# Designing a minibinder for a bacterial DUF3572 family protein

The binder covers a mostly helical surface on its target, a bacterial DUF3572 family protein. Leucines, isoleucines and threonines fill the middle of this surface, and acidic side chains line its edges. The binder is an 80-residue chain of two helices joined by a loop.

Target sequence: MMKKSPPISTDTARDIAISALTFLTVDEARLSRFLDVTGWTPATLVSPESRETILITALDHLMGAEDLLLTFAAAHGLDPEDVALAHRAVQGIGGFAGDTGG

Starting binder: NELEAEIEKLKEMLEILMVIRAMLMEKIEEMPRRLNGKHSPEEKERFIKLLMEKLEKMQEMQERLRRKLRELEERMREQQ

Modelled complex:
Amino acid sequence: MMKKSPPISTDTARDIAISALTFLTVDEARLSRFLDVTGWTPATLVSPESRETILITALDHLMGAEDLLLTFAAAHGLDPEDVALAHRAVQGIGGFAGDTGG
Amino acid sequence: NELEAEIEKLKEMLEILMVIRAMLMEKIEEMPRRLNGKHSPEEKERFIKLLMEKLEKMQEMQERLRRKLRELEERMREQQ
């Protein structure tokens, strides 16, 4: 059994996700790419559920781009391991309990 | 056309930035109590300060994008 760090709290995971969203939105190119990939629009961000989902997609975007992930972690004084734990944690919090096909 | 498409993209980016900035401000107000157990009070304060600096940078980017949007809208009116 491998133990890299203690379980991350839901609040800590959300705070890391908020930092990720900030990182993606303070740079015009990052923001443009994020919107292109995810399809977020002002209209889709109306509901409270969408506000949590965008946090998930921010972390998902980072996890799919290793250089971006490492840059984010370094810039924010975070361990990349905690970012990965946050990504996993927010998927359990802010989304469906599983994507139900159809 | 491409001018109309660029204008629409800038409007979307500005609206999204406004919503996200509001979300971040609300969440940051709650953060001091939520970073328990993992961070000292000084680390929490630094983390929050970093995020507040990002909000200021977001505002600066919004102003740059608004100026660019105005410029493109003027060019579009000249085509009319």
């Amino acid at each position: 059994m491998m133990k890299k760090s203690p379980p991350i709290s839901t609040d800590t995971a959300r705070d890391i996700a908020i930092s990720a969203l900030t990182f993606l939105t303070v740079d015009e190119a990052r923001l443009s790419r994020f919107l292109d990939v995810t399809g977020w629009t002002p209209a889709t961000l109306v509901s409270p559920e969408s506000r949590e989902t965008i946090l998930i997609t921010a972390l998902d975007h980072l996890m799919g781009a290793e250089d971006l992930l490492l840059t984010f972690a370094a810039a924010h004084g975070l361990d990349p391991e905690d970012v990965a734990l946050a990504h996993r944690a927010v998927q359990g919090i802010g989304g469906f309990a599983g994507d139900t096909g159809g | 056309n491409e001018l109309e498409a660029e204008i629409e993209k800038l409007k979307e980016m500005l609206e999204i930035l406004m919503v996200i900035r509001a979300m971040l401000m609300e969440k940051i107000e709650e953060m001091p109590r939520r970073l328990n157990g993992k961070h000292s009070p000084e680390e929490k304060e630094r983390f929050i300060k970093l995020l507040m600096e990002k909000l200021e940078k977001m505002q600066e980017m919004q102003e740059r994008l608004r100026r660019k949007l105005r410029e493109l809208e003027e060019r579009m009116r000249e085509q009319q």

All structures and binding changes here are computed by a model, with none measured at the bench. Each step makes substitutions in the working design, the best binder so far, and is judged against it.

## Binder helix 1 and the target's nonpolar patch

Step 1. Binder Glu12 rests against target Pro42. What happens on changing glutamate 12 to glutamine?

Prediction: The substitution is expected to be neutral and is not kept. Gln12 only grazes target Thr41 and Pro42, suggesting that the charge here matters little.

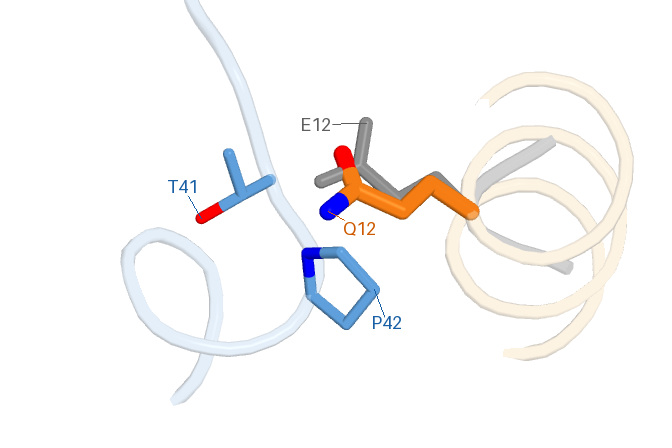
Glutamate 12 to glutamine near target Thr41 and Pro42, with the old side chain gray, the new one orange and target residues blue. Throughout, dashed lines are the polar contacts of just the one model drawn; a bond that most other predictions lack is treated as absent in the text.

Step 2. Binder Ile16 sits among target Leu35, Trp40, Thr41, Pro42 and Leu45, while binder Lys54 meets target Thr22 and His76. What follows from isoleucine 16 to leucine with lysine 54 to leucine?

Prediction: The pair is predicted to destabilize the complex and is dropped. Leu16 keeps the same neighbors, while Leu54 loses target His76. Either substitution could be responsible.

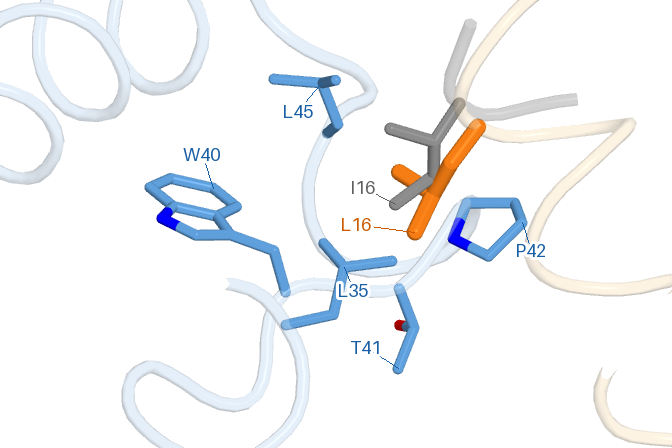
Isoleucine 16 to leucine among target Leu35, Trp40, Thr41, Pro42 and Leu45.

Step 3. Binder Ile20 touches target Leu21, Thr25 and Ile54, and binder Met61 lies along target Val26, Asp27 and Glu28. How do isoleucine 20 to threonine and methionine 61 to tyrosine fare?

Prediction: They are predicted to be deleterious and are set aside. Thr20 touches target Leu21 and Thr22, and Tyr61 hydrogen-bonds to the backbone of target Glu28. A smaller, polar residue at 20 may cover the patch poorly, though tyrosine could share the blame.

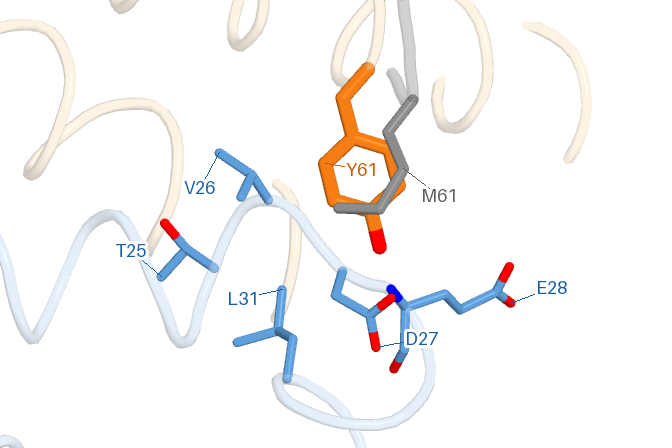
Methionine 61 to tyrosine beside target Thr25, Val26, Asp27 and Glu28.

Step 4. Binder Met23 leans on target Arg51 and Ile54, sharing the latter with binder Ile20. What about isoleucine 20 to glutamine with methionine 23 to glutamate?

Prediction: The pair is predicted to destabilize the complex severely and is discarded. The binder can no longer be placed reliably, so its contacts are unknown. Burying polar groups against a largely nonpolar surface is a plausible cost.

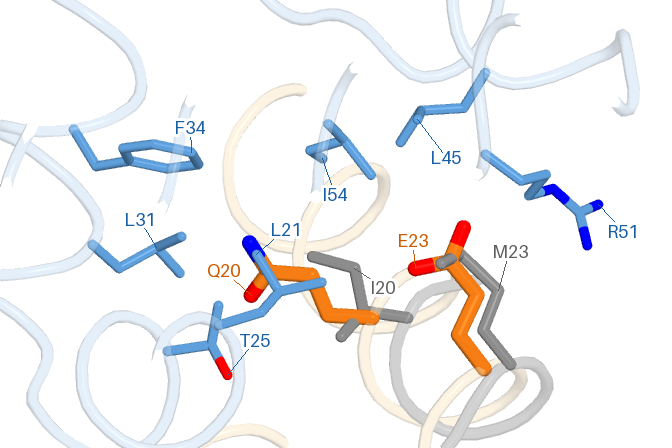
Isoleucine 20 to glutamine and methionine 23 to glutamate, overlaid on the earlier pose near target Leu21, Thr25, Arg51 and Ile54.

## The early turns of binder helix 2

Step 5. Binder Leu50 has no consistent partner on the target. What does leucine 50 to phenylalanine do?

Prediction: It is predicted to stabilize the complex greatly, and it enters the working design. Phe50 reaches target Ser19 and His76, while nearby binder Phe47 gains target Ile18. The larger, flat ring probably spans a gap that leucine leaves open.

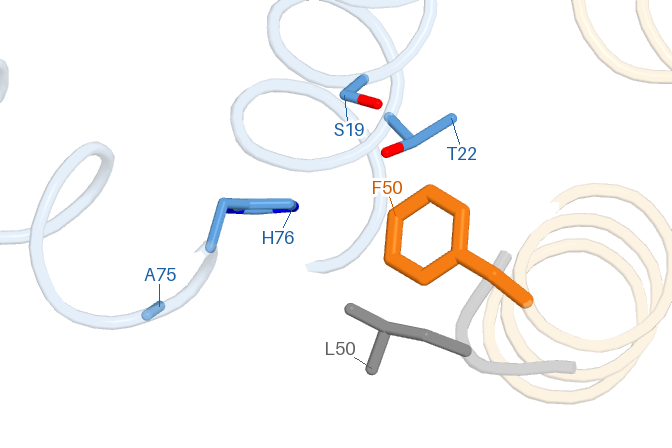
Leucine 50 to phenylalanine near target Ser19, Thr22, Ala75 and His76.

Step 6. Binder Lys54 now touches target Thr22 and Val26, while Ala5, in binder helix 1, makes no lasting contact. What comes of alanine 5 to arginine with lysine 54 to glutamine?

Prediction: The computed effect is neutral, so neither is retained. Arg5 stays unengaged and Gln54 keeps target Thr22, so a positive charge at 54 seems unnecessary.

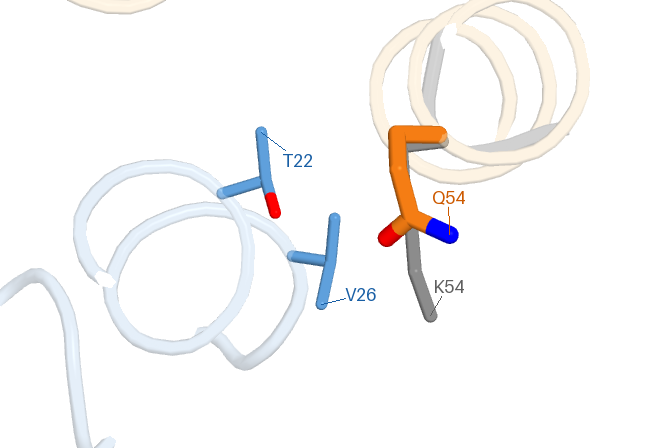
Lysine 54 to glutamine beside target Thr22 and Val26.

## The first half of binder helix 1

Step 7. Binder Lys9 forms a salt bridge with target Asp36 and a hydrogen bond with target Ser32; binder Glu12 touches target Pro42. What if we change lysine 9 to glutamate and glutamate 12 to valine?

Prediction: This pair is predicted to be deleterious and is rejected. The hydrogen bond and proline contact survive, but Glu9 puts a negative charge beside target Asp36. Repulsion is the likely cause, although valine's share is untested.

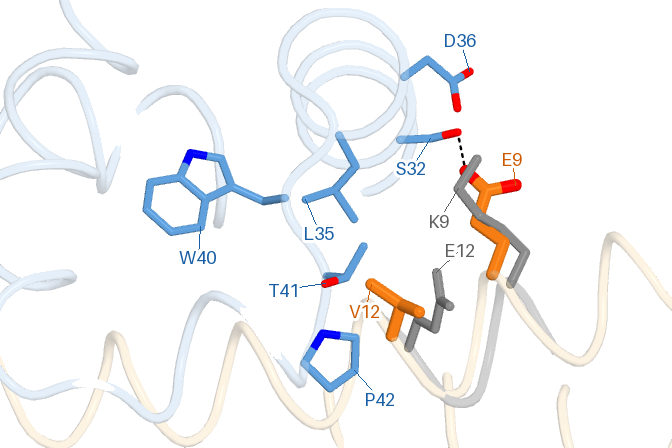
Lysine 9 to glutamate and glutamate 12 to valine near target Ser32, Asp36 and Pro42.

Step 8. Binder Met13 lies against target Leu31 and Ser32. How does the complex respond to methionine 13 to leucine?

Prediction: Leucine is predicted to destabilize it, so methionine stays. Leu13 touches only target Leu31, and binder Lys9 loses its links to target Ser32 and Asp36. Unbranched, flexible methionine may seat this end of the helix better.

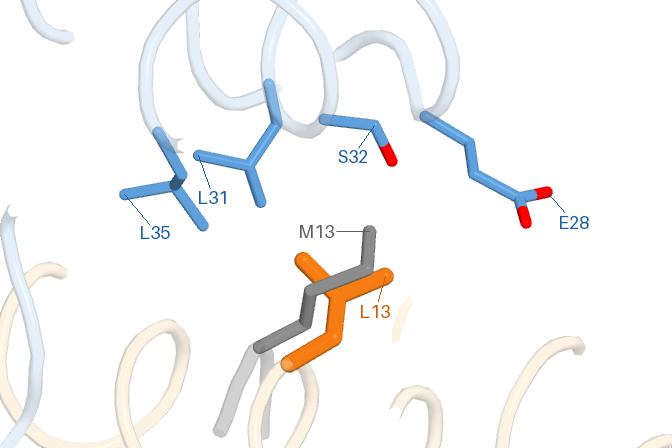
Methionine 13 to leucine near target Glu28, Leu31, Ser32 and Leu35.

Step 9. Binder Ile16 contacts target Leu35, Thr41, Pro42 and Leu45, and binder Phe50 contacts target Ser19 and His76. What results from isoleucine 16 to tyrosine with phenylalanine 50 to histidine?

Prediction: Together they are predicted to be deleterious and are not adopted. Tyr16 extends to target Leu31, Phe34 and Ile54, while His50 loses target Ser19. A smaller, more polar ring may give up some of phenylalanine's benefit, but the two effects are not separated.

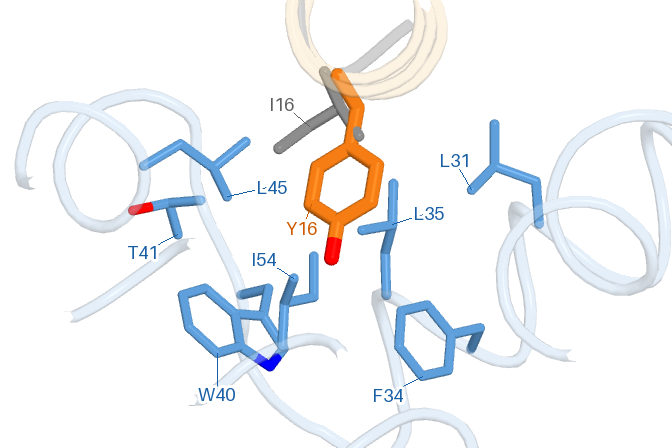
Isoleucine 16 to tyrosine among target Leu31, Phe34, Leu35, Trp40, Leu45 and Ile54.

Step 10. Binder Leu17 nestles against target Thr25 and Leu31. What is the effect of leucine 17 to phenylalanine?

Prediction: Strong destabilization is predicted, and leucine remains. Phe17 keeps target Thr25 but loses Leu31, and distant binder residues Lys38, Phe47 and Lys54 also shed contacts. The ring may be too bulky to let the helices settle.

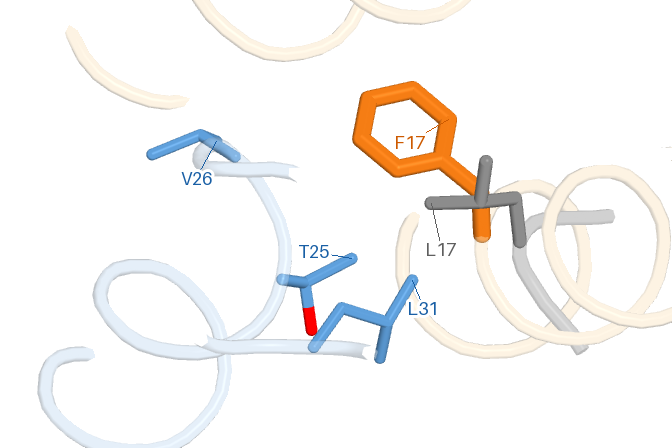
Leucine 17 to phenylalanine beside target Thr25, Val26 and Leu31.

Step 11. Binder Leu3 has no regular target contact, whereas binder Ile16 sits by target Leu35, Thr41, Pro42 and Leu45. What about leucine 3 to isoleucine with isoleucine 16 to phenylalanine?

Prediction: The pair is predicted to be neutral, leaving the working design unchanged. Ile3 finds no partner, and Phe16 trades target Thr41 and Pro42 for Thr25, Leu31, Phe34 and Ile54. The ring appears to fit, but contacts lost at binder Ile20, Leu24 and Lys38 may offset it.

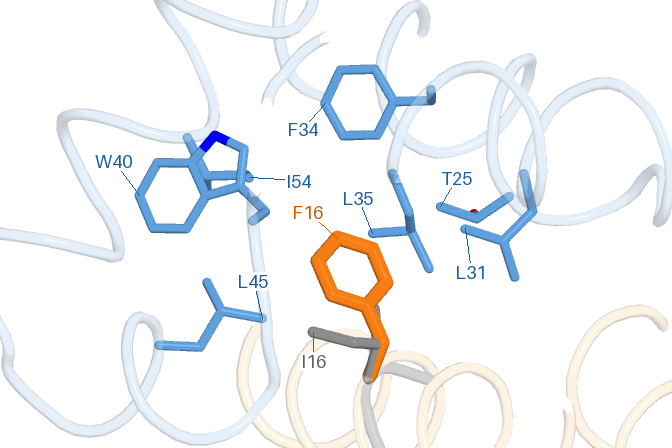
Isoleucine 16 to phenylalanine among target Thr25, Leu31, Phe34, Leu35, Leu45 and Ile54.

## The middle of both binder helices

Step 12. Binder Leu24 touches target Thr22, and binder Met61 spans target Val26, Asp27 and Glu28. How do leucine 24 to valine and methionine 61 to leucine fare?

Prediction: They are predicted to be beneficial, and both join the working design. Val24 touches target Ile18 instead, and Leu61 keeps only target Glu28. These contacts do not explain the gain, and neither substitution can be credited alone.

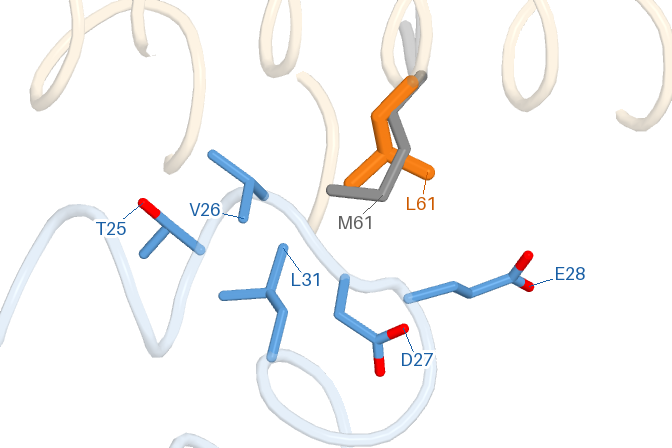
Methionine 61 to leucine near target Val26, Asp27 and Glu28.

Step 13. Binder Met25 makes no persistent contact with the target. What does methionine 25 to arginine do?

Prediction: It is predicted to be neutral and is not carried forward. Arg25 also lacks a partner, which probably explains the tolerance.

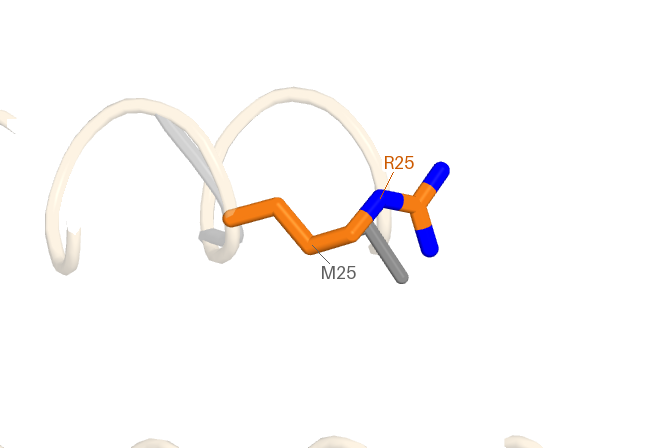
Methionine 25 to arginine, with no target residue near enough to draw.

Step 14. Binder Ile16 borders target Leu35 and Leu45, while binder Ile20 covers target Leu21 and Thr25. What follows from isoleucine 16 to phenylalanine with isoleucine 20 to leucine?

Prediction: Modelled stability is about the same, so both isoleucines stay. Phe16 adds target Leu31 and Ile54, and Leu20 keeps the same partners. This patch seems to accept more than one nonpolar shape.

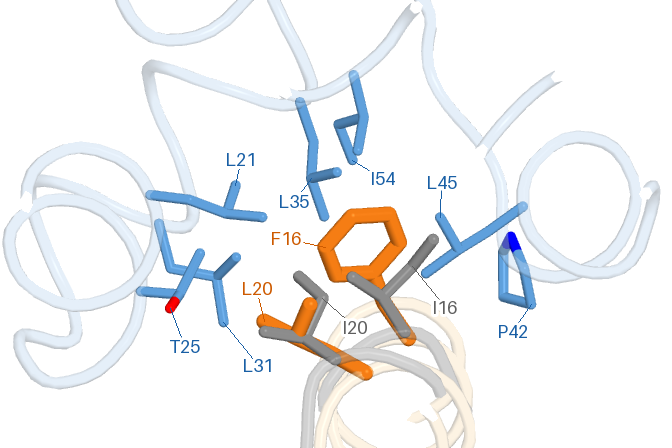
Isoleucine 16 to phenylalanine and isoleucine 20 to leucine near target Leu21, Thr25, Leu31, Leu35 and Ile54.

Step 15. Binder Met58 rests on target Thr22 and Val26, and binder Ile16 on the patch around target Leu35. What happens with isoleucine 16 to phenylalanine plus methionine 58 to lysine?

Prediction: The combination is predicted to be highly deleterious and is dropped. Phe16 again reaches target Leu31 and Ile54, while Lys58 hydrogen-bonds to target Thr25 and the backbone of Thr22. Since Phe16 appears in two neutral pairs, suspicion falls on lysine, whose hydrogen bonds may not repay the cost of partly burying a charge.

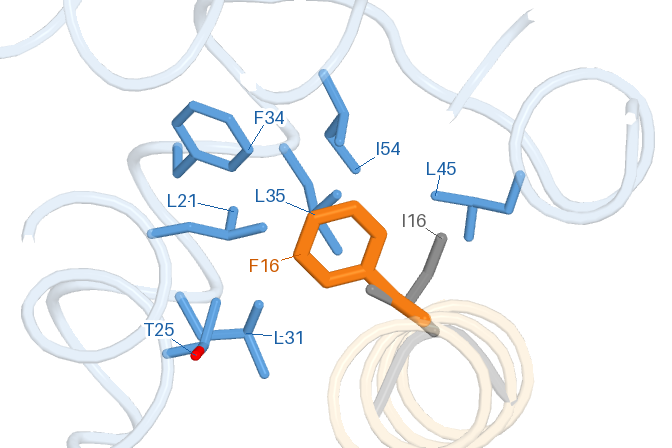
Isoleucine 16 to phenylalanine beside target Leu31, Phe34, Leu35, Leu45 and Ile54.

## The flanks of the interface and the binder's loop

Step 16. Binder Val24 and Phe47 both touch target Ile18, and the ring also meets target Asp15. What comes of valine 24 to arginine with phenylalanine 47 to arginine?

Prediction: They are predicted to destabilize the complex sharply and are rejected. The binder shifts, with Arg24 hydrogen-bonding to the backbone of target Gly102. Arg47 forms a salt bridge with target Asp15, while binder Lys27 loses its own. Two long, charged side chains probably make a poor cover for target Ile18.

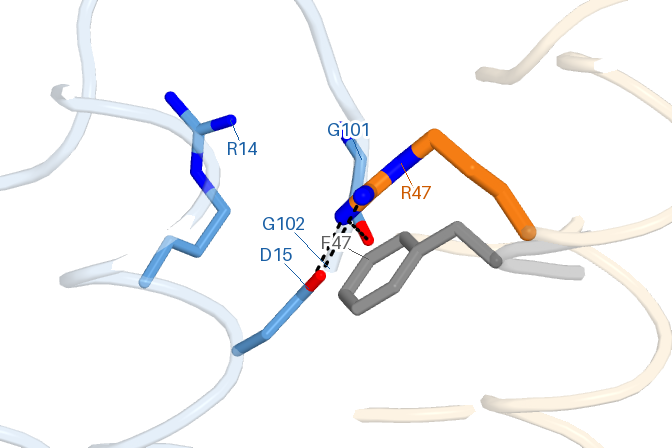
Phenylalanine 47 to arginine near target Arg14, Asp15, Gly101 and Gly102, with the old binder overlaid on the new pose.

Step 17. Binder Val19 touches target Leu45. What is the effect of valine 19 to isoleucine?

Prediction: A neutral result is predicted, and valine stays. Ile19 also reaches target Pro42, but that contact appears to add little.

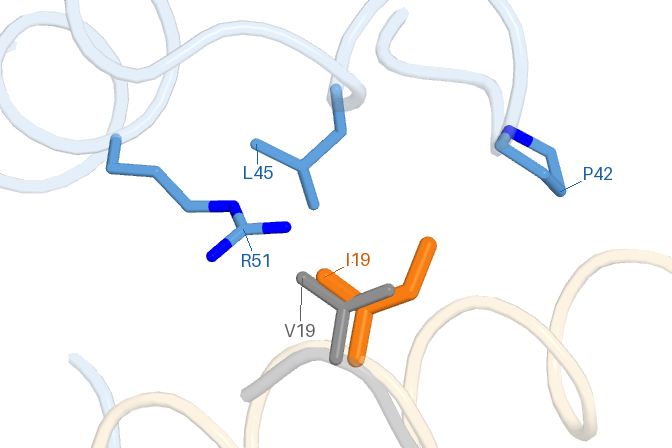
Valine 19 to isoleucine near target Pro42, Leu45 and Arg51.

Step 18. Binder Val24 meets target Ile18, and binder Leu65 meets target Glu28. What if we change valine 24 to phenylalanine and leucine 65 to tyrosine?

Prediction: The pair is predicted to be deleterious and is left out. Phe24 adds target Leu21 and Thr22, and Tyr65 stays on target Glu28. However, binder Lys9 loses target Ser32 and binder Leu17 loses target Thr25, so the added bulk may disturb helix 1.

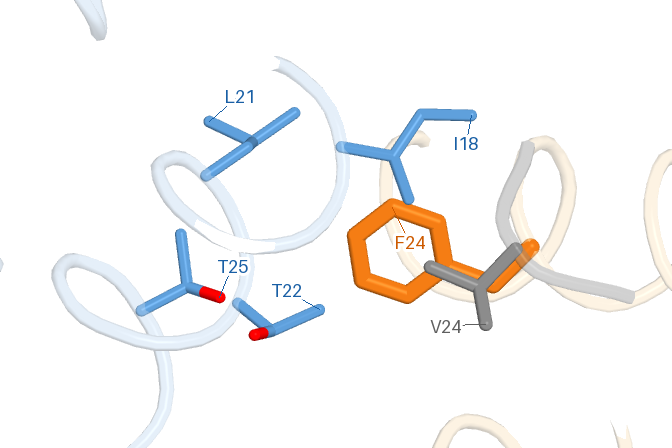
Valine 24 to phenylalanine among target Ile18, Leu21, Thr22 and Thr25.

Step 19. Binder Val19 lies on target Leu45, and Arg34 in the binder's loop forms salt bridges with target Asp11 and Asp15. How do valine 19 to proline and arginine 34 to alanine fare?

Prediction: They are predicted to be neutral and are not kept. Pro19 still touches target Leu45, while Ala34 loses the salt bridges, which may therefore contribute little. Proline usually strains a helix, and the contacts do not explain its tolerance here.

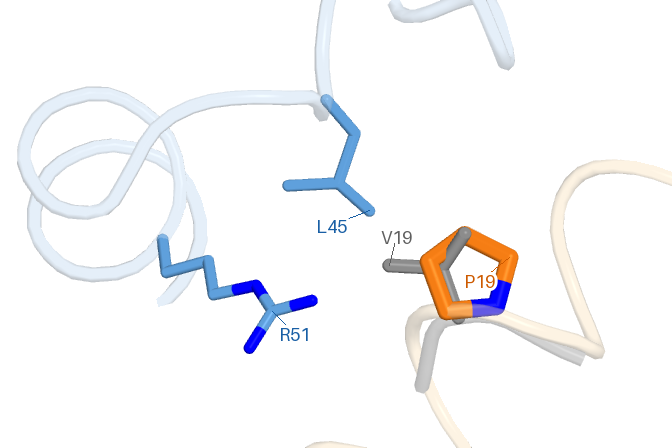
Valine 19 to proline near target Leu45 and Arg51.

## The whole interface

The best design carries leucine 24 to valine, leucine 50 to phenylalanine and methionine 61 to leucine. Its interface is modelled with confidence, and its complex is predicted to be far more stable than the starting one.

Final binder: NELEAEIEKLKEMLEILMVIRAMVMEKIEEMPRRLNGKHSPEEKERFIKFLMEKLEKMQELQERLRRKLRELEERMREQQ

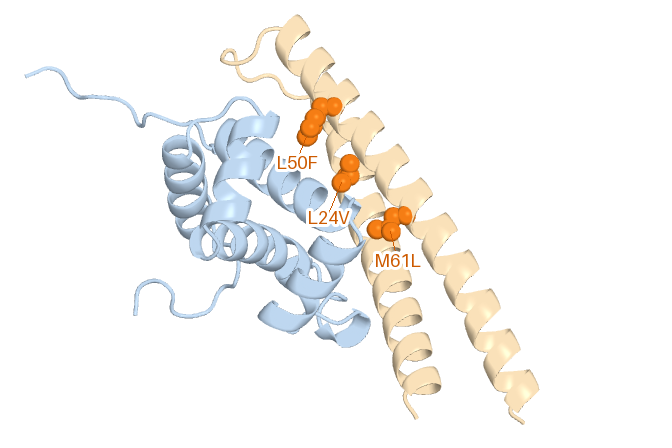
The final complex, with the target pale blue, the binder pale orange and the side chains that differ from the start as orange spheres.

The predictions favor a nonpolar face on both binder helices, sized position by position. The clearest gain is phenylalanine at 50, against target Ser19 and His76. Around target Leu31, they prefer methionine to leucine at binder position 13 and, strongly, leucine to phenylalanine at 17. Binder positions 16 and 20 suit isoleucine but tolerate phenylalanine and leucine, respectively, while the compact Val24 and Leu61 are favored as a pair.

Paired substitutions suggest, less firmly, keeping binder Phe47 and Met58 nonpolar and binder Lys9 positive opposite target Asp36. Binder positions 12, 19 and 25 appear permissive. The predictions argue against a ring at 17 and caution against polar or charged residues at 20, 23, 24, 47 and 58, even where these offer a new hydrogen bond or salt bridge.